Q: A proline sits amid the site on this target, ribonuclease HII from the DPANN group. What does a nanobody need to fit around it?

Target: METLILGIDDAGRGPIIGPMVLAGVLCTEKQEQDLKLEGVKDSKMLLPSTREKLAKLVKKTVKDYYIHTATPEEIDLSVGTKFNLNKLEALKMAEAINEILKKTDLKKNKVKIYIDCPSNNISEWKRELKKHIEKEIVNSENVEIIAEHKADVNHPSVSAASILAKTTRDNEIECIKKRIGRDFGSGYPSDPITMEFLKECSTQYEHDGIFRKSWMTWKNHNGEKRQKKLGEF

Starting nanobody: EVQLVESGGGLVQPGGSLTLSCAASGFTFSIYYFAWYRQAPGKKRELVAGINIGGRTYYMDSVKGRFTISRDNAKNSVYLQMNSLRAEDTAVYYCAAGSEEEPGKLYWGQGTLVTVSS

Backbone model:
């Protein structure tokens, strides 16, 4: 019986522009060590060109991977209902688990699933995650789910998932820039170029599906612009 | 702990040049975005130039071709080269820094005064 390691992580949880991307990476123990030796670690510390190179390496090296997005509209719909962002992440991460492990023989393999947990309450979030995992997977005695904070520091498979998620998000951001003809920076509220773009152009692009309108940053800018328009009349 | 210290401001004649510097400490410089803002008396603070983690630059329209932002990751420093200065460039110039790790947080320097006057 072989032990497989499934690492799960996300990119783009905090920005006001663009999708959140979730990735799962399935490795053997040998593959995880090979990734570590090739420098798959701390994706946030990597230069963009190095991250792109390692993303290609991950895809060629690992047993399987899955990449899933949540669009700004999907995020907004989730926040506007019973769900919050943590629950949407649990749903999307469970979908990655389901898609990868439906192809895995759980009678011949034990699977340890390491997940970078977005919530301070790990136990409650883990229960939410399990609701969305297929019963034949979640009830298997050969599947162990380990939700941790900073899982990407401790597990090369999670770091690999982080790299795939980050490179995918960055590519989507570049695609948006090309489509609208504007360079809005990273899409993060901590990015001065992003905030300048919101100030100048948020009304122009508000129906393009690029903004997370449930974010306080959007609501503050949109409320200010509506007030200024009324004052002009 | 986090510190941004601007220098290089001063009095200069129209058409002159200045180089502003921003020395950064207390964080991992290479994973931060940087920007220069300015604030003239009685006006709102405005973005002048920005530089991202990969070195890609952004400029407000009125300074394009005259100002150049750069970063030196080895020296933990950001620069603003200002050429062909005009009276309307008179302002206090501020260095700012942000990161993806703290998506709602900008750090600010205390500013350096640039006066363009004959």
């Amino acid at each position: 019986m072989e032990t497989l390691i499934l690492g799960i992580d996300d990119a783009g949880r905090g920005p006001i522009i663009g999708p959140m991307v979730l990735a799962g990476v399935l490795c053997t123990e040998k593959q995880e060590q090979d990734l570590k030796l090739e420098g798959v670690k701390d994706s946030k510390m990597l230069l963009p060109s190095t991250r792109e190179k390692l993303a290609k390496l991950v895809k060629k090296t690992v047993k399987d991977y899955y990449i899933h997005t949540a669009t700004p509209e999907e995020i907004d719909l989730s926040v506007g209902t019973k769900f919050n962002l943590n629950k949407l992440e649990a749903l999307k991460m469970a979908e990655a688990i389901n898609e990868i492990l439906k192809k895995t023989d759980l009678k011949k393999n034990k699977v340890k699933i390491y997940i970078d947990c977005p919530s301070n309450n790990i136990s409650e979030w883990k229960r939410e995650l399990k609701k969305h995992i297929e019963k034949e997977i979640v009830n298997s005695e050969n599947v162990e789910i380990i939700a941790e904070h900073k899982a990407d520091v401790n597990h090369p498979s999670v770091s690999a998932a982080s790299i795939l998620a980050k490179t995918t998000r960055d590519n989507e951001i570049e695609c948006i820039k090309k489509r609208i003809g504007r360079d809005f920076g990273s899409g993060y509220p901590s990015d001065p170029i992003t905030m300048e773009f919101l100030k100048e152009c948020s009304t122009q692009y508000e129906h393009d599906g690029i903004f997370r309108k449930s974010w306080m940053t959007w609501k503050n800018h949109n409320g200010e612009k509506r007030q200024k328009k009324l004052g002009e009349f | 702990e986090v510190q941004l210290v601007e220098s290089g401001g001063g009095l200069v004649q129209p058409g002159g040049s200045l180089t502003l510097s921003c020395a950064a400490s207390g964080f991992t410089f290479s994973i931060y975005y940087f920007a220069w803002y300015r604030q003239a008396p009685g006006k709102k603070r405005e973005l002048v130039a920005g530089i991202n983690i990969g070195g890609r630059t952004y400029y407000m329209d009125s300074v394009k071709g005259r100002f150049t932002i750069s970063r030196d990751n080895a020296k933990n420093s950001v620069y603003l080269q200002m050429n062909s200065l005009r009276a309307e460039d008179t302002a206090v110039y501020y260095c700012a820094a942000g990161s993806e790790e703290e998506p709602g947080k900008l750090y600010w320097g205390q500013g350096t005064l640039v006066t363009v006057s004959s």

A: Everything said here about structures and binding comes from computation rather than measurement. Numbering runs sequentially along each chain, without an antibody scheme. Each variant is compared with the reference, the best design so far.

Q: The binder's R56 in CDR2 forms salt bridges with target E174 and D183, close to K177, while L106 in CDR3 rests on target P192. What do R56T and L106Y do?

A: They are predicted to weaken binding. No reliable pose emerges, so contacts cannot show which substitution is responsible.

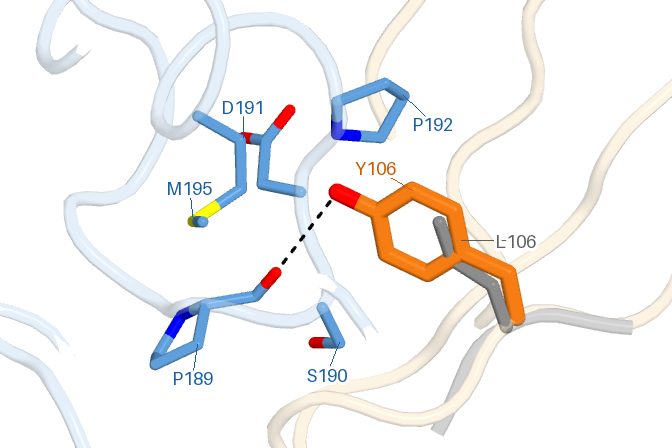
L106Y near target P192 and M195, with the old side chain gray, the new one orange and target residues blue. Dashes in these pictures mark polar contacts in a single prediction; the discussion ignores those that don't recur across predictions.

Q: The backbone of binder S99 in CDR3 hydrogen-bonds to target S190. What about S99T?

A: The modelled interaction gets weaker, and the binder's placement becomes uncertain. Threonine branches next to the backbone, which may disturb the loop shape behind that bond.

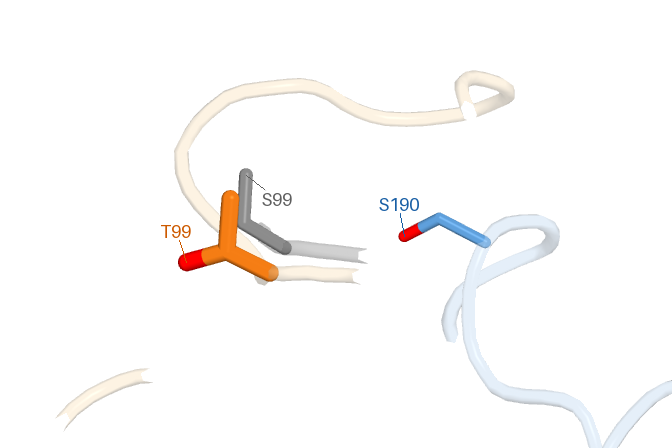
S99T beside target S190.

Q: In CDR2, N52 has no consistent target contact, while R56 has its salt bridges. How do N52G and R56S fare?

A: This variant is expected to be a stronger binder and becomes the reference. S56 only grazes target D183, but binder Y58 gains contact with target E196 and a hydrogen bond to E200. Smaller residues may let CDR2 settle differently, though neither substitution can take sole credit.

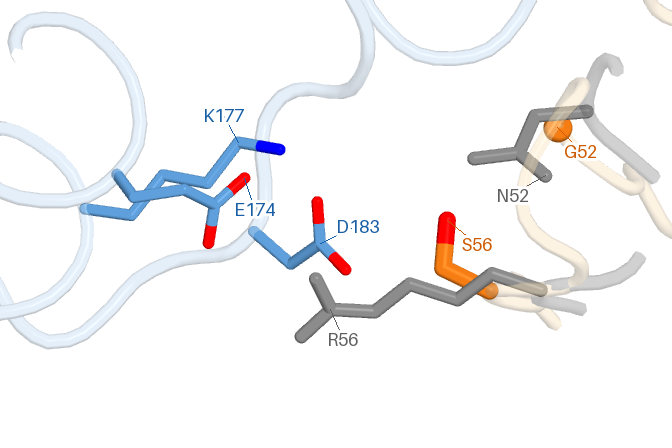
R56S and N52G, with target E174, K177 and D183.

Q: Y33 in CDR1 lies against target S186, S190 and D191 and hydrogen-bonds to S190. What happens with Y33V?

A: It is computed to be highly unfavorable, leaving no dependable pose. Valine probably cannot span the surface that the ring covers, and it has no hydroxyl for hydrogen bonding.

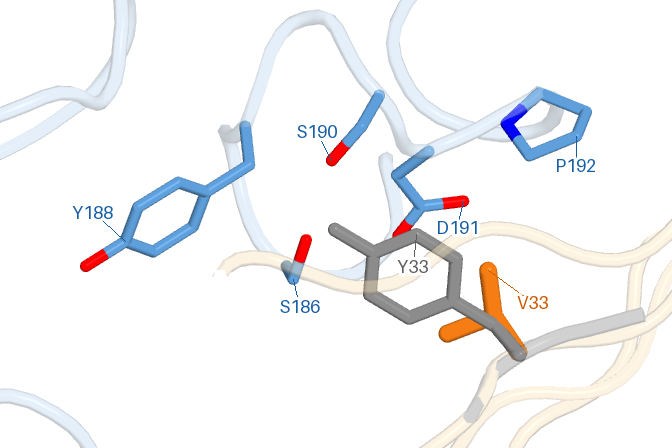
Y33V facing target S186, S190 and D191.

Q: Binder K105 brushes target S190, the partner of S99. Suppose K105Y accompanies S99T?

A: The modelled interaction gets much weaker, with no trustworthy placement. S99T is unfavorable alone in the earlier background, so it probably contributes, but the share of K105Y is unknown.

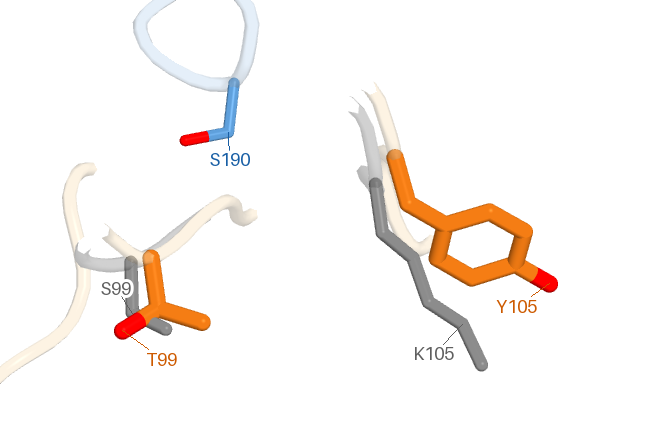
S99T and K105Y around target S190.

Q: And K105F with L106F, where the binder skims target S190 and rests on P192, respectively?

A: The pair is predicted to weaken binding. F105 lightly touches target S190 and L230, F106 meets S190 and P192, and binder R45 and W108 reach target F233. However, binder Y58 loses its bond to E200, and P103 shifts from target Y188 to P189. Those losses may outweigh the added packing.

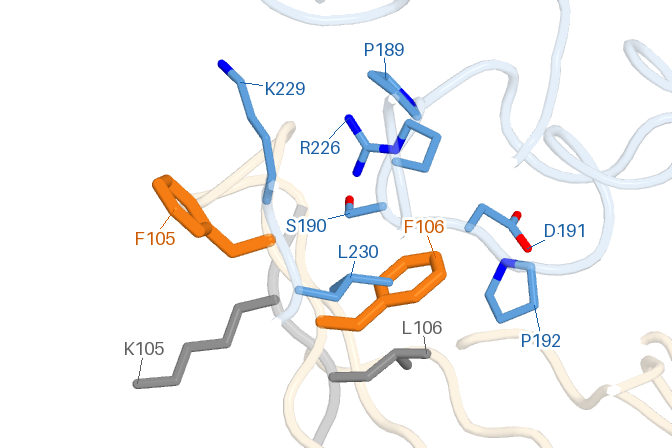
L106F and K105F, with target S190, P192 and L230.

Q: Binder S56 and G98 make glancing contact with target D183 and S190, respectively. What comes of S56R plus G98R?

A: A much weaker binder is expected, and its pose is unresolved. Since the starting design accommodates R56, crowding at position 98 is the likelier cause, although it is not isolated.

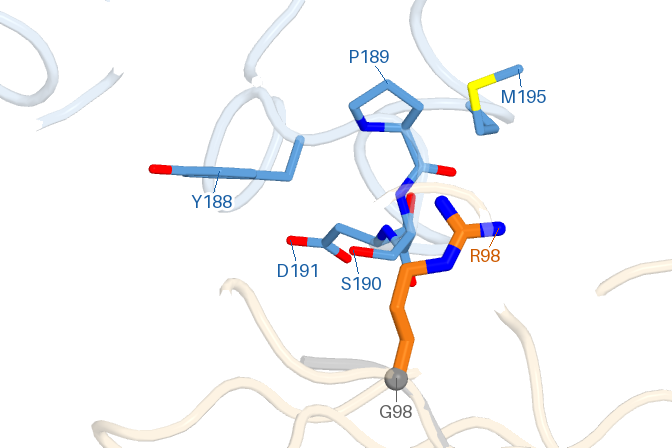
G98R laid onto the reference pose near target Y188, S190 and D191.

Q: G104 in CDR3 just reaches target P189 and S190. What does G104Q do?

A: The modelled interaction gets stronger, and G104Q joins the reference. Q104 nestles against P189, and binder P103 gains a backbone-to-backbone hydrogen bond with S190, though binder I53 loses contact with target P48. Glutamine may both add contact surface and steady the loop.

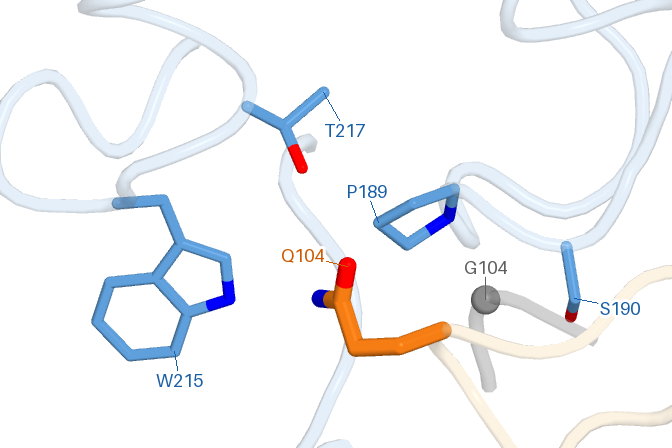
G104Q, with target P189, S190, W215 and T217.

Q: Binder G52 grazes target I193, and binder E102 grazes S190. How about G52M with E102Q?

A: Together they are computed to be very unfavorable. No clear pose results. Methionine may be too bulky beside I193, but the lost charge at 102 could also matter.

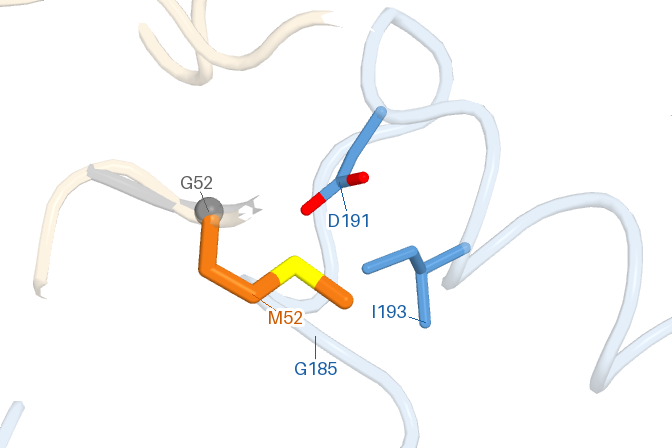
G52M overlaid on the reference pose near target G185, D191 and I193.

Q: Besides its backbone bond, binder P103 contacts target G14 and Y188, while G98 skims S190. What of G98E and P103V?

A: They are predicted to weaken binding greatly, and the binder cannot be placed with confidence. As with arginine, position 98 may lack room for a long side chain, though P103V could contribute.

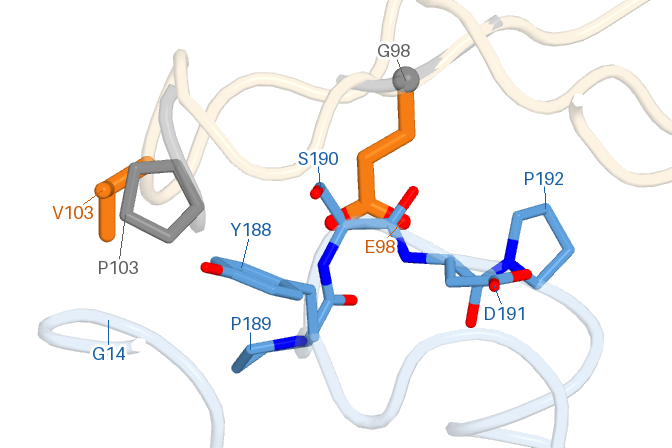
P103V and G98E on the reference pose, with target G14, Y188 and S190.

Q: E100 in CDR3 forms a salt bridge with target K166 and leans on Y188. What follows from E100V?

A: This is expected to be a far weaker binder, with no settled pose. Valine is shorter and uncharged, so losing the pairing with K166 is a plausible cause.

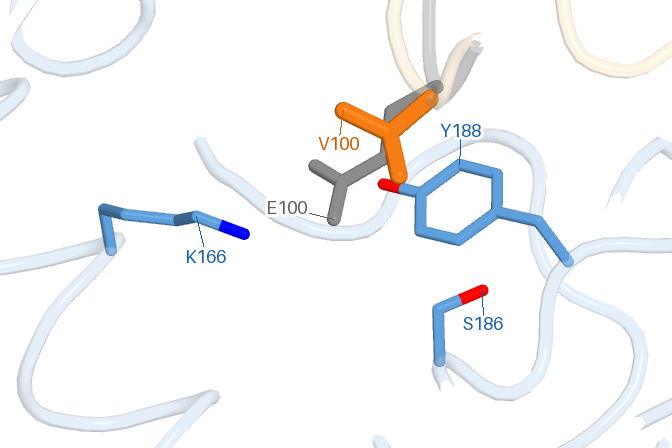
E100V placed on the reference pose beside target K166 and Y188.

Q: In CDR2, I51 brushes target I193, while Y58 lies against I193 and E196 and hydrogen-bonds to E200. What about I51T with Y58R?

A: The pair is computed to be favorable, and both enter the reference. R58 keeps the I193 contact and forms a salt bridge with E200, despite the target's positive R182 nearby. T51 still only brushes I193, and binder Y33 moves its hydrogen bond from S190 to S186. The new charge pair is a likely reason, but its effect is not separated from I51T.

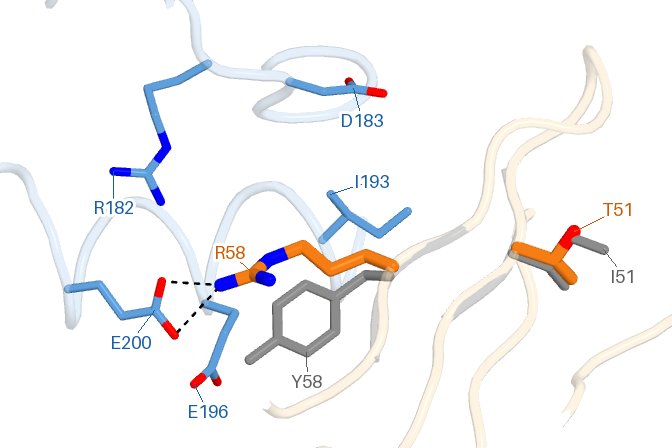
Y58R and I51T, with target R182, I193 and E200.

Q: Binder S99 and P103 both bond to target S190 through their backbones, and P103 also meets G14 and Y188. How do S99N and P103V compare?

A: The modelled interaction gets weaker. Both bonds survive, but V103 contacts G14 and P189, leaving Y188. That shift may be costly, although asparagine could also fit less well at 99.

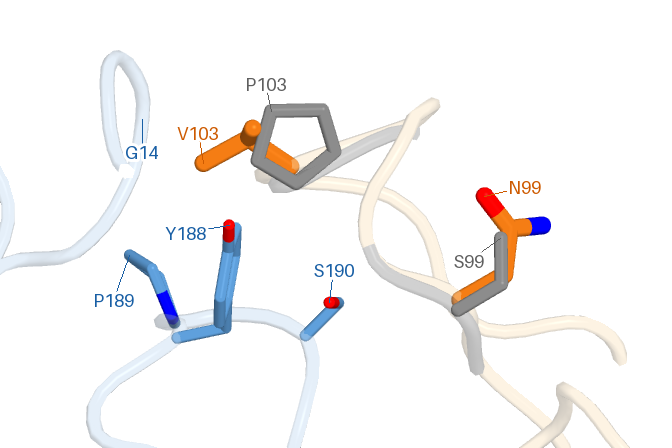
P103V and S99N near target G14, Y188, P189 and S190.

Q: What if R58K and P103A replace the binder residues facing target E200 and Y188, respectively?

A: Predicted binding is essentially unchanged, so the reference stays. K58 retains the salt bridge and I193 contact and adds E196, while A103 preserves proline's contacts. Both appear able to do the same jobs, at least together.

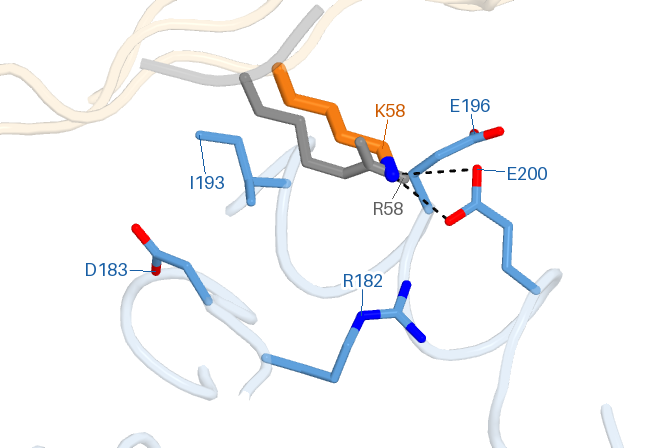
R58K among target R182, I193, E196 and E200.

Q: G50 in CDR2 lightly touches target I193, while binder E100 pairs with target K166 and rests against Y188. What happens with G50W and E100M?

A: The combination is predicted to weaken binding sharply, and no reliable placement is found. Methionine, like valine, cannot form the salt bridge with K166, and tryptophan may be too large for the space beside I193. Either or both could be responsible.

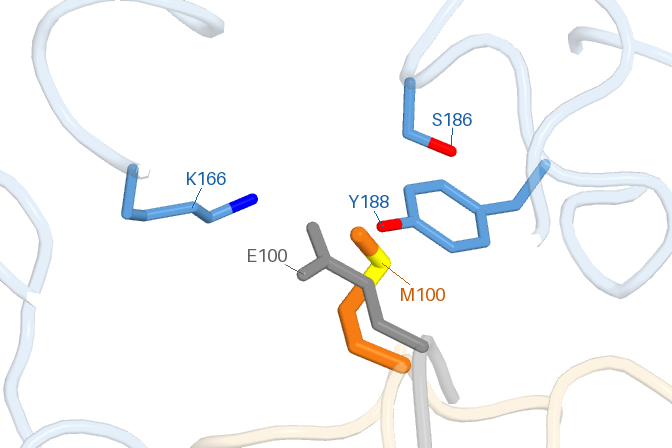
E100M laid onto the reference pose near target K166, S186 and Y188.

Q: Which design comes out best overall?

A: The one carrying I51T, N52G, R56S, Y58R and G104Q. It has a confidently modelled interface and is expected to be a much stronger binder than the start.

Its sequence: EVQLVESGGGLVQPGGSLTLSCAASGFTFSIYYFAWYRQAPGKKRELVAGTGIGGSTRYMDSVKGRFTISRDNAKNSVYLQMNSLRAEDTAVYYCAAGSEEEPQKLYWGQGTLVTVSS

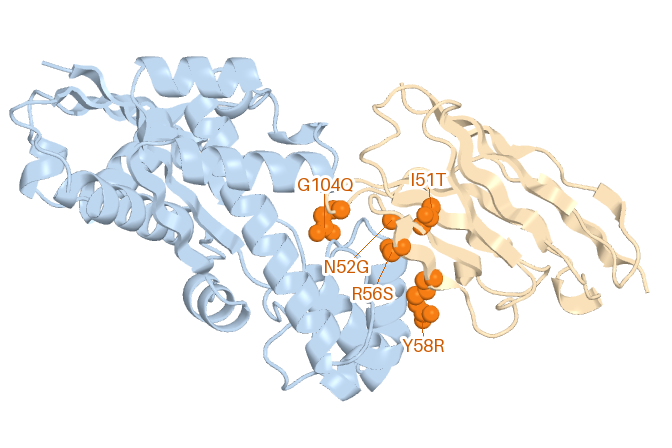
The final complex, with the target pale blue, the binder pale orange and side chains that differ from the start as orange spheres.

Q: So what does this target want from a binder?

A: The predictions favor a close fit around the target stretch from S186 to I193. The single substitutions support an aromatic, hydrogen-bonding Y33, an acidic E100 facing target K166, serine over threonine at 99, and Q104 against target P189. In the model, binder A35, Y37 and L106 surround target P192, while T28 and I31 cover target M45.

Less directly, paired substitutions favor a long, positive side chain at binder position 58 opposite target E200, small residues at 52 and 56, and proline or alanine at 103 against target Y188. They argue against bulk at 98 and possibly 50, and against aromatic rings at 105 and 106, where extra contact need not mean stronger predicted binding.